# Side-chain edits in a nanobody against a Streptomyces mobile element transfer protein

The target is the Streptomyces mobile element transfer protein: MSHKVTVNAYHPDSTVCPPEHKYTTSNRPLTDGCPGRTVFFAICACGSWSSTASATKGYAAEMGRRHRAASR

The starting nanobody, numbered sequentially rather than by an antibody scheme, is: QVQLVESGGGLVQAGGSLRLSCTASGYTSSIEDMAWYRQAPGKERELVAAISSYGGTDYADSVKGRFTISRDNTKNTVSLQMDSLKPEDTAVYYCNATEIDYSSYRIRMFWGQGTQVTVSS

Predicted structure:
């Protein structure tokens, strides 16, 4: 595998939102102390590609899939 | 540190246009994404449009076809052309820049102070 893409959610303070945090379908945080997910980014280990900012995990993941496909 | 200065907000009648501009100072070569967010009273801040250093764009569904984001990487200036404005576009618009650390997958987000856009009927 030449391009590993990681999709993370980020809090308003730029910290990575842990995968253990839970949300409603409308993206309201359910986990105590979670400040919410502001943005998703897909970031490639190749060091030269990231997605645009995305409001949803699904769109960021799709951009990541397209990047990997184009790089093979 | 990156600092962002927005301009171009104001009052406009429905159907009109505005162009927002934002310039990043203190730039490093690692600014990968620039974006506009907006926040109306009583609502959460929402992503409006984003543009990568490579020119890729994304838009909120509510603004597609009416708003155009553009970026000058030489000046680290991002602009938002807003056409066919509607009263529901009324909000404070915030410029955002994101640095990405590819080794750690951490980011750093920088925010402008916001510029008011008011669309009257």
């Amino acid at each position: 595998m030449s391009h590993k893409v990681t999709v993370n959610a980020y809090h308003p303070d730029s910290t990575v939102c842990p995968p253990e945090h839970k949300y409603t379908t409308s993206n309201r945080p359910l986990t105590d102390g979670c400040p919410g997910r502001t943005v998703f980014f897909a970031i490639c280990a190749c060091g030269s590609w990231s997605s645009t900012a995305s409001a949803t995990k699904g769109y960021a993941a799709e951009m990541g899939r397209r990047h990997r496909a184009a790089s093979r | 540190q990156v600092q962002l200065v927005e301009s171009g907000g104001g009052l406009v009648q429905a159907g009109g246009s505005l162009r927002l501009s934002c310039t990043a100072s203190g730039y490093t070569s690692s600014i990968e994404d620039m974006a506009w967010y907006r926040q109306a009273p009583g609502k959460e801040r929402e992503l409006v449009a984003a543009i990568s250093s490579y020119g890729g764009t994304d838009y909120a569904d509510s603004v597609k076809g009416r708003f155009t984001i553009s970026r000058d990487n030489t000046k680290n200036t991002v602009s938002l052309q807003m056409d066919s404005l509607k009263p529901e576009d009324t909000a404070v618009y915030y410029c955002n820049a994101t640095e990405i650390d590819y080794s750690s997958y951490r980011i750093r987000m920088f925010w402008g102070q916001g510029t008011q856009v008011t669309v009257s009927s």

Every structure and effect described here comes from computational prediction, and none has been measured.

## Step 1. D33T/Y105W/I107L

Binder D33, in CDR1, lies against target F41, T52 and A53 and hydrogen-bonds to the A53 backbone. In CDR3, Y105 touches target T6 and I43 and bonds through its backbone to target Y10, while I107 meets target Y10, S14 and F41.

Together the edits are predicted to be very harmful, and the starting sequence remains the working design. The variant has no reliable placement on the target, so the loss cannot be traced to any one edit.

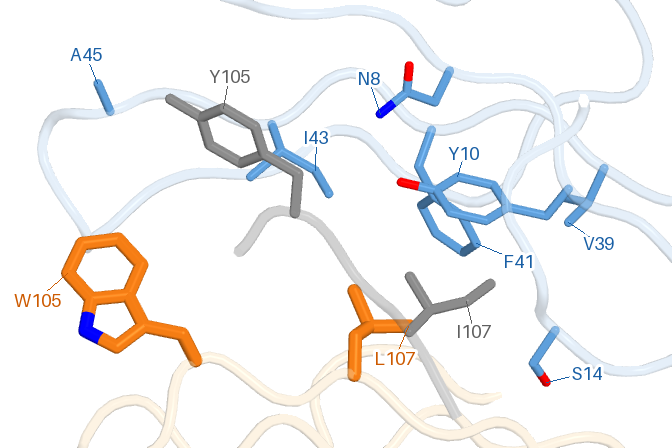
Y105W/I107L laid onto the earlier pose near target Y10, F41 and I43, with old side chains gray, new ones orange and target residues blue. These views use one predicted model apiece and draw its polar contacts as dashes; the text counts only contacts that most of the models share.

## Step 2. S52D

Binder S52, in CDR2, rests against target T52. With aspartate here, the nanobody is predicted to bind far more weakly, and the edit is dropped. No dependable complex emerges. A plausible cause is the cost of stripping water from a carboxylate beside an uncharged patch of target.

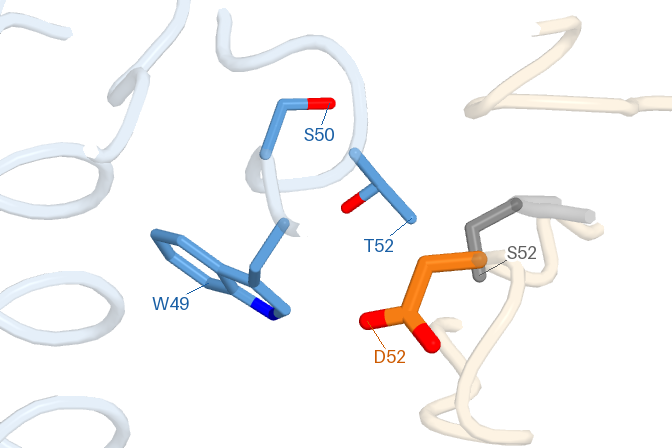
S52D with target W49, S50 and T52.

## Step 3. D58N

Binder D58, also in CDR2, contacts target Y59. The edit is predicted to be helpful and enters the working design. N58 keeps that contact and adds a hydrogen bond to the backbone of target A53. Asparagine has nearly the shape of aspartate, but is neutral and can donate a hydrogen bond, and either property may explain the gain.

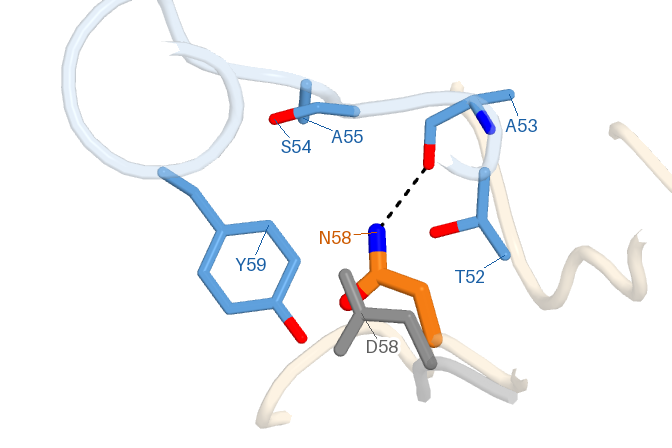
D58N with target A53 and Y59.

## Step 4. N58Y

This edit replaces binder N58, which bonds to the target A53 backbone and touches Y59, with an aromatic residue. It is predicted to be harmless, but offers no gain, so N58 stays.

Y58 gives up the hydrogen bond and lies along target S54, A55 and Y59, while binder D33 and the I51 backbone gain bonds to target T52. These contacts may compensate. Alternatively, what matters most at this position may be the absence of negative charge.

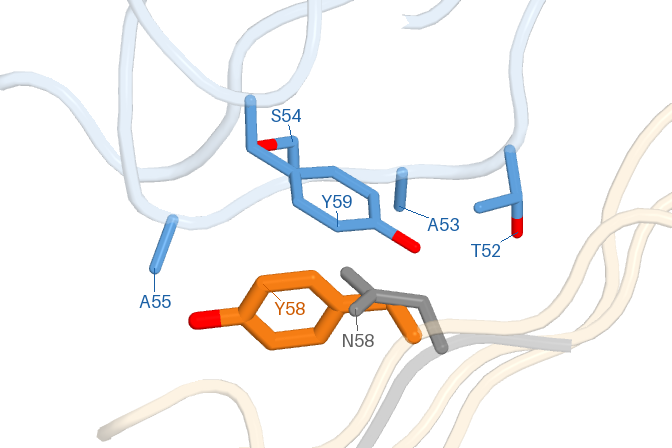
N58Y with target S54, A55 and Y59.

## Step 5. D33Q/A50F/T57E

Binder D33 contacts target F41, T52 and A53, bonding to the A53 backbone. In CDR2, A50 also sits against target A53, and T57 only grazes target T52 and Y59.

Predicted binding is much weaker, and the working design is unchanged. The complex becomes too uncertain to interpret. Larger side chains at binder positions 33 and 50 could crowd target A53, but their effects cannot be separated from that of the added charge.

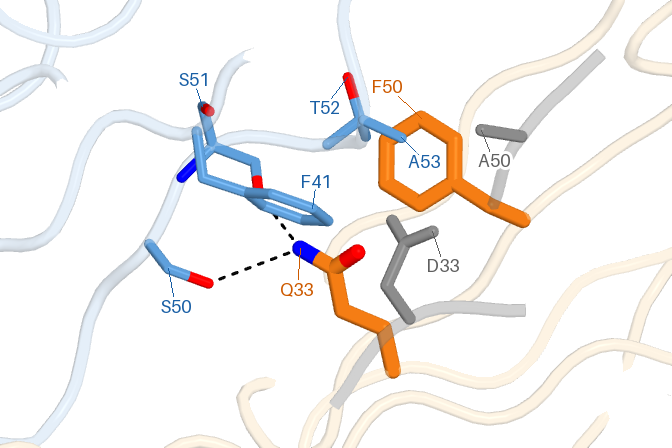
D33Q/A50F with target F41, T52 and A53.

## Step 6. R108E

Binder R108, in CDR3, makes only glancing contact with target S14. Reversing its charge is predicted to be severely harmful, so arginine is retained. No credible pose remains, which so slight a contact does not explain. The arginine might instead support the conformation of the loop.

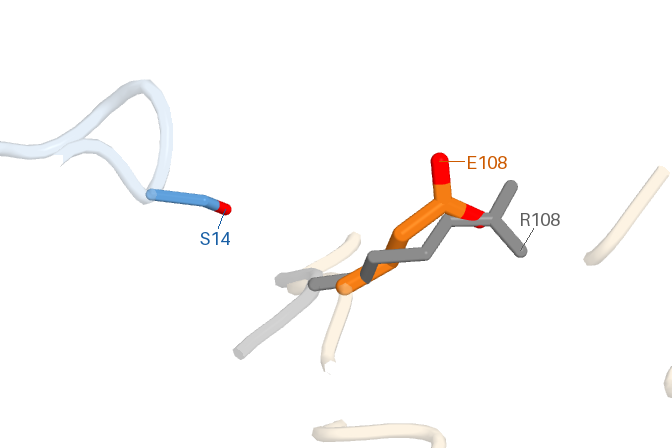
R108E laid onto the earlier pose beside target S14.

## Step 7. T98N/Y105N/I107F

All three edits fall in CDR3. Binder T98 touches target F41, Y105 meets target T6 and I43 with a backbone bond to Y10, and I107 fits against target Y10, S14 and F41.

The variant is predicted to bind far more weakly and is set aside. Its position on the target is unresolved. Altering binder residues 98 and 107 together may disturb the packing around target F41, though this step isolates neither.

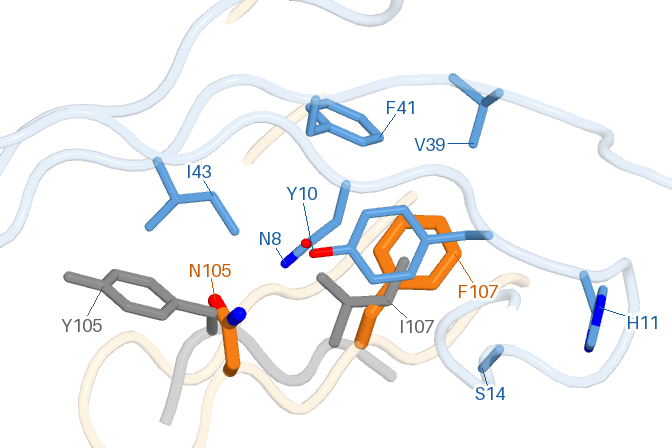
Y105N/I107F with target Y10, F41 and I43.

## Step 8. G56I

Binder G56, in CDR2, scarcely reaches target T52. Isoleucine is predicted to make no appreciable difference, and glycine is kept. I56 remains just as peripheral, although binder D33 gains a hydrogen bond to target T52. The added hydrophobic bulk apparently finds little surface to cover.

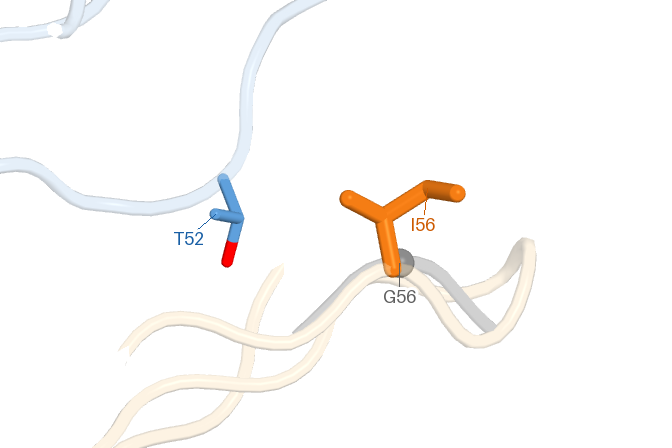
G56I beside target T52.

## Step 9. D33N

Here binder D33, which touches target F41, T52 and A53 and bonds to the A53 backbone, changes alone. The resulting nanobody is predicted to bind more tightly and becomes the working design.

N33 preserves the F41 and A53 contacts and the hydrogen bond, but no longer packs against target T52. Binder N58 now touches that threonine, and binder Y102 gains a bond to target S50. The amide probably maintains the polar interaction without the penalty of burying a charge beside an aromatic ring.

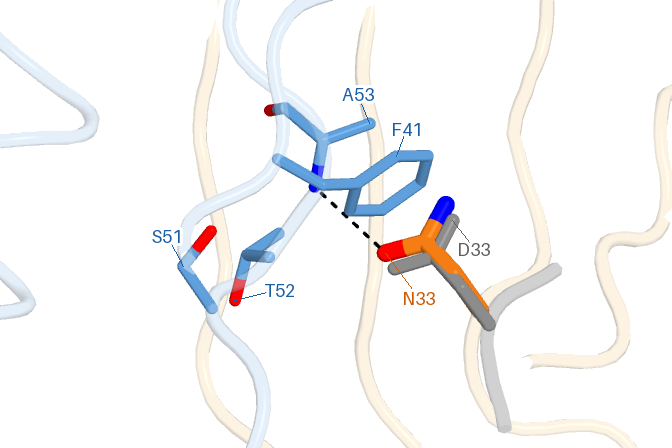
D33N with target F41, T52 and A53.

## Step 10. Y105G

This edit removes the binder Y105 ring, which lies on target T6 and I43, from a residue whose backbone bonds to target Y10. The prediction is that the removal is harmless, though without benefit, and Y105 stays.

G105 loses the ring contacts but keeps the backbone bond, and the bond from binder Y102 to target S50 disappears. The main chain therefore seems more important at position 105 than the ring.

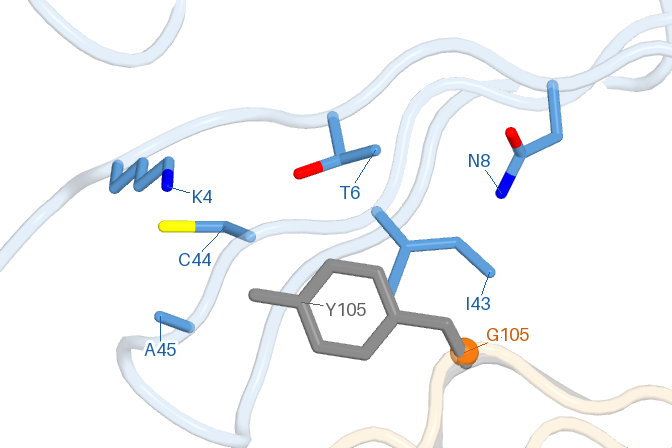
Y105G with target T6, N8 and I43.

## Step 11. Y102E

Binder Y102, in CDR3, spans target I43 and G47 through S50, with a hydrogen bond to S50. Glutamate leaves predicted binding essentially unchanged and is not adopted.

E102 still touches target I43, G47 and W49 and bonds to S50. Elsewhere, binder Y37 gains packing against target T38 and binder Y54 against target S48 and S50, while binder W111 loses its bond to the target P12 backbone. Position 102 appears to need reach and a polar tip more than aromaticity.

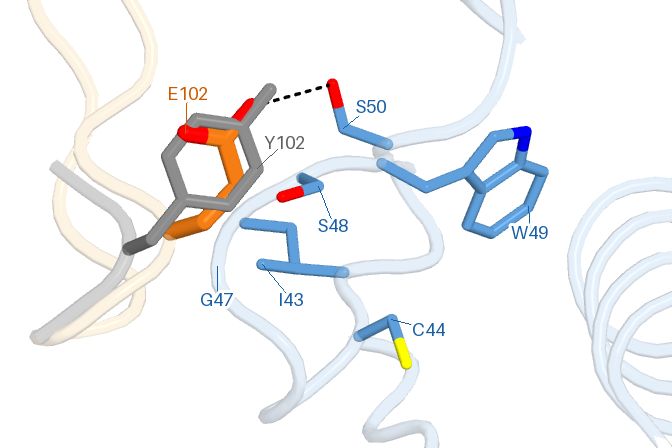
Y102E with target I43, G47, W49 and S50.

## Step 12. T98I/Y102R/Y105D

Before these edits, binder T98 contacts target F41, and Y102 covers target I43 and G47 through S50, bonding to S50. Binder Y105 touches target T6 and I43 and forms its backbone bond to Y10. The combination is predicted to be strongly harmful and is not carried forward.

I98 still meets target F41, but R102 retains only a contact with target G47 and a bond to the W49 backbone. D105 merely brushes target N8, Y10 and V16, without the Y10 bond. Contacts of binder L47, N58 and W111 with target A53, T52 and P12, respectively, also disappear. The interface seems to loosen broadly, and no single edit can be held responsible.

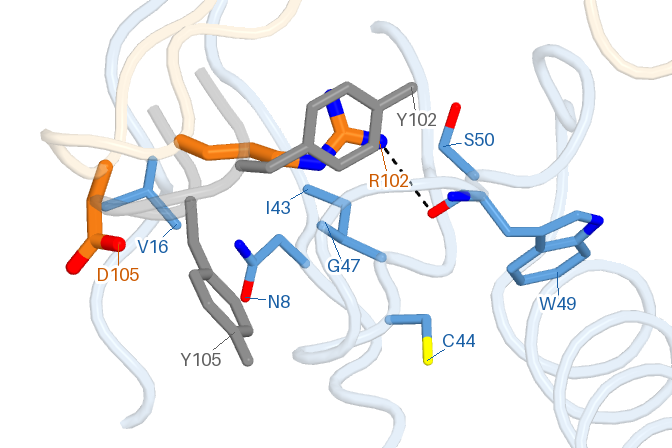
Y102R/Y105D with target N8, V16, G47 and W49.

## Step 13. N33L

Binder N33 packs against target F41 and A53 and bonds to the A53 backbone. Leucine is predicted to weaken binding greatly, so the working design keeps asparagine. The variant settles into no convincing pose. Leucine is similar in size but cannot form a side-chain hydrogen bond, which suggests that this site needs a polar partner for the target backbone.

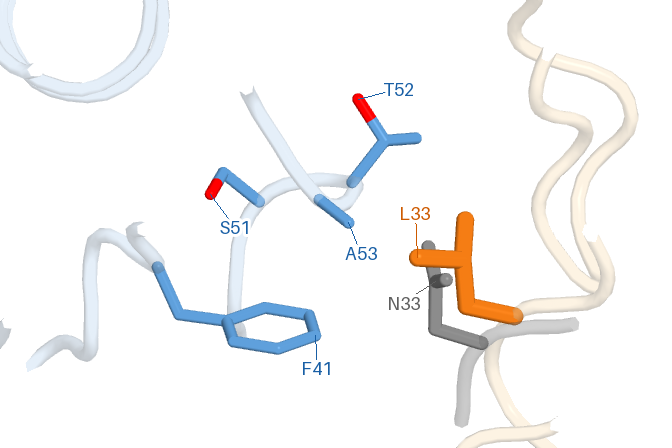
N33L with target F41, T52 and A53.

## Step 14. Y54F

Binder Y54, in CDR2, touches target W49 and hydrogen-bonds to the backbone of target S48. Removing its hydroxyl is predicted to be neither helpful nor harmful, and tyrosine remains.

F54 loses the bond but lies across target S48, W49 and S50, while binder I100 loses contact with target F41. Either the broader ring contact offsets these losses or the hydroxyl contributes little.

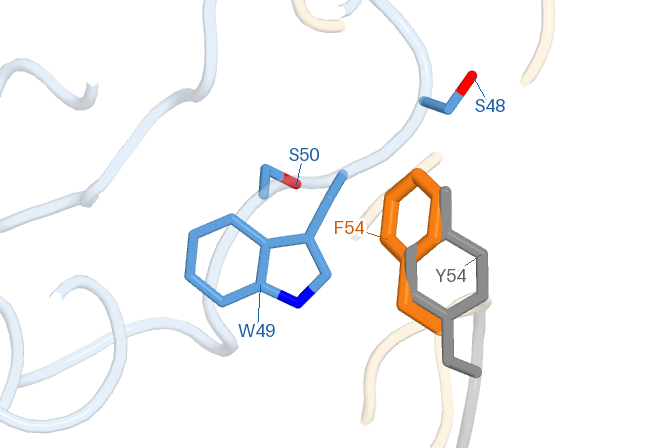
Y54F with target S48, W49 and S50.

## Step 15. S52N/Y54R/Y102R

Binder S52 rests on target T52, and Y54 touches target W49 and bonds to the S48 backbone. Binder Y102 covers target I43 and G47 through S50 and bonds to S50. This combination is predicted to be helpful, and all three edits join the working design.

N52 adds a hydrogen bond to target T52, and R54 trades the tyrosine's contacts for a bond to the target S50 backbone. R102 preserves its predecessor's contacts and adds a bond to the target S48 backbone. Binder Y37 also gains a bond to the target T38 backbone and I100 reaches target S50, while N58 releases target T52.

Hydrogen-bond donors plausibly suit this stretch of exposed backbone and hydroxyl groups, but the credit belongs to the set. Y102R also appears in step 12, so its effect evidently depends on, or is outweighed by, the accompanying edits.

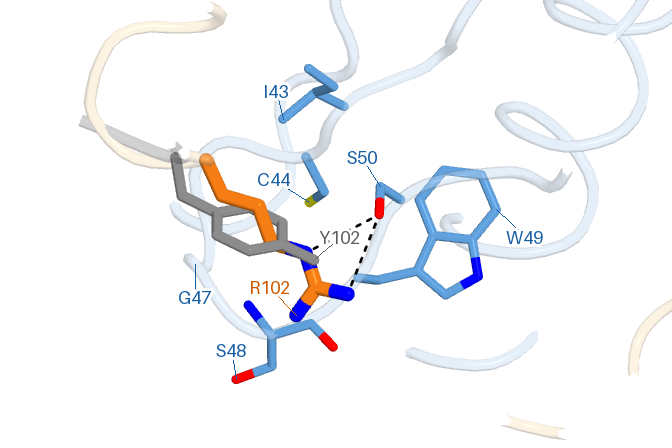
Y102R with target I43, S48, W49 and S50.

## Step 16. I107F

Binder I107, which packs against target Y10, S14 and F41, now changes alone. Phenylalanine is predicted to bind much more weakly, and isoleucine stays. No trustworthy complex is obtained. The ring may be too large or flat for the space by the target's aromatic residues, and this edit could also account for the loss in step 7.

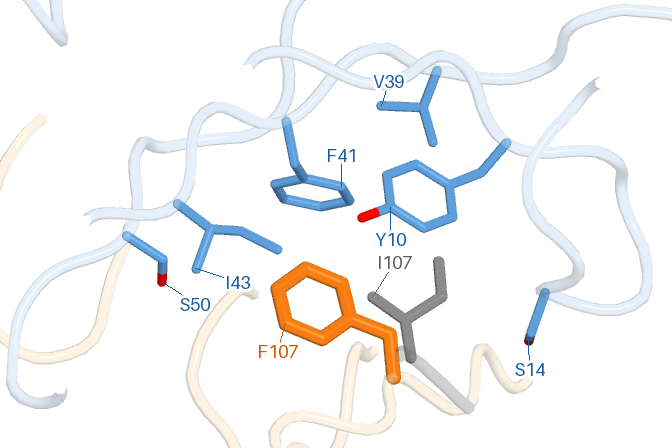
I107F with target Y10, S14 and F41.

## Step 17. I107D

The same binder isoleucine, against target Y10, S14 and F41, is replaced with a short acidic residue. This is predicted to be highly harmful and is discarded. The pose is again indeterminate. Aspartate would remove nonpolar packing and put a charge beside aromatic rings. Together with step 16, this suggests that the site selects for both shape and hydrophobicity.

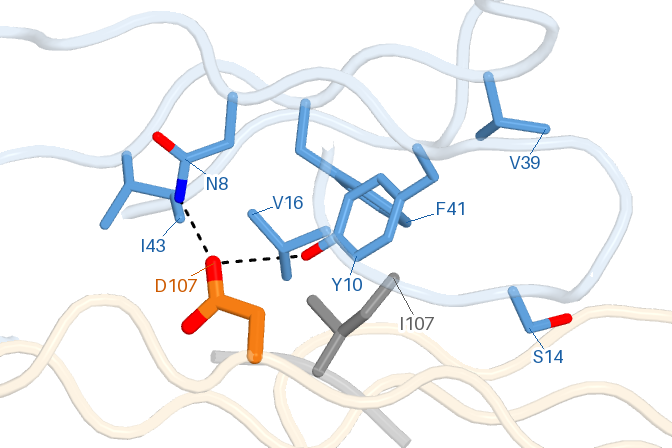
I107D with target Y10, S14 and F41.

## The final design and the target's preferences

The best design, from step 15, carries D33N/S52N/Y54R/D58N/Y102R and is predicted to bind far more tightly than the starting nanobody, with a confidently modelled interface.

Its sequence is: QVQLVESGGGLVQAGGSLRLSCTASGYTSSIENMAWYRQAPGKERELVAAINSRGGTNYADSVKGRFTISRDNTKNTVSLQMDSLKPEDTAVYYCNATEIDRSSYRIRMFWGQGTQVTVSS

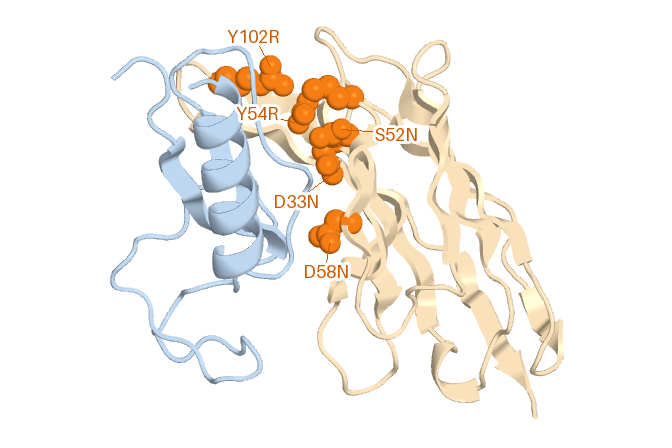
The final complex, with the target pale blue, the binder pale orange and side chains that differ from the start as orange spheres.

The predictions favor neutral polar side chains opposite target T52 and A53. Asparagines at binder positions 33 and 58 each bond to the A53 backbone and each improve on aspartate, although tyrosine serves equally well at 58. Along target S48 to T52, the favored combination is binder N52, R54 and R102, all hydrogen-bond donors. Positions 54 and 102 also tolerate phenylalanine and glutamate, respectively.

Around target Y10, F41 and I43, the predictions favor keeping the packing supplied by binder T98, I100 and especially I107. Binder Y105, M109 and W111 add hydrogen bonds to target Y10, S14 and P12, each involving backbone, and at 105 the ring itself appears dispensable.

The edits to avoid, on this computed evidence, are leucine at binder position 33, aspartate at 52, phenylalanine or aspartate at 107, and glutamate at 108, despite how little that last position touches the target.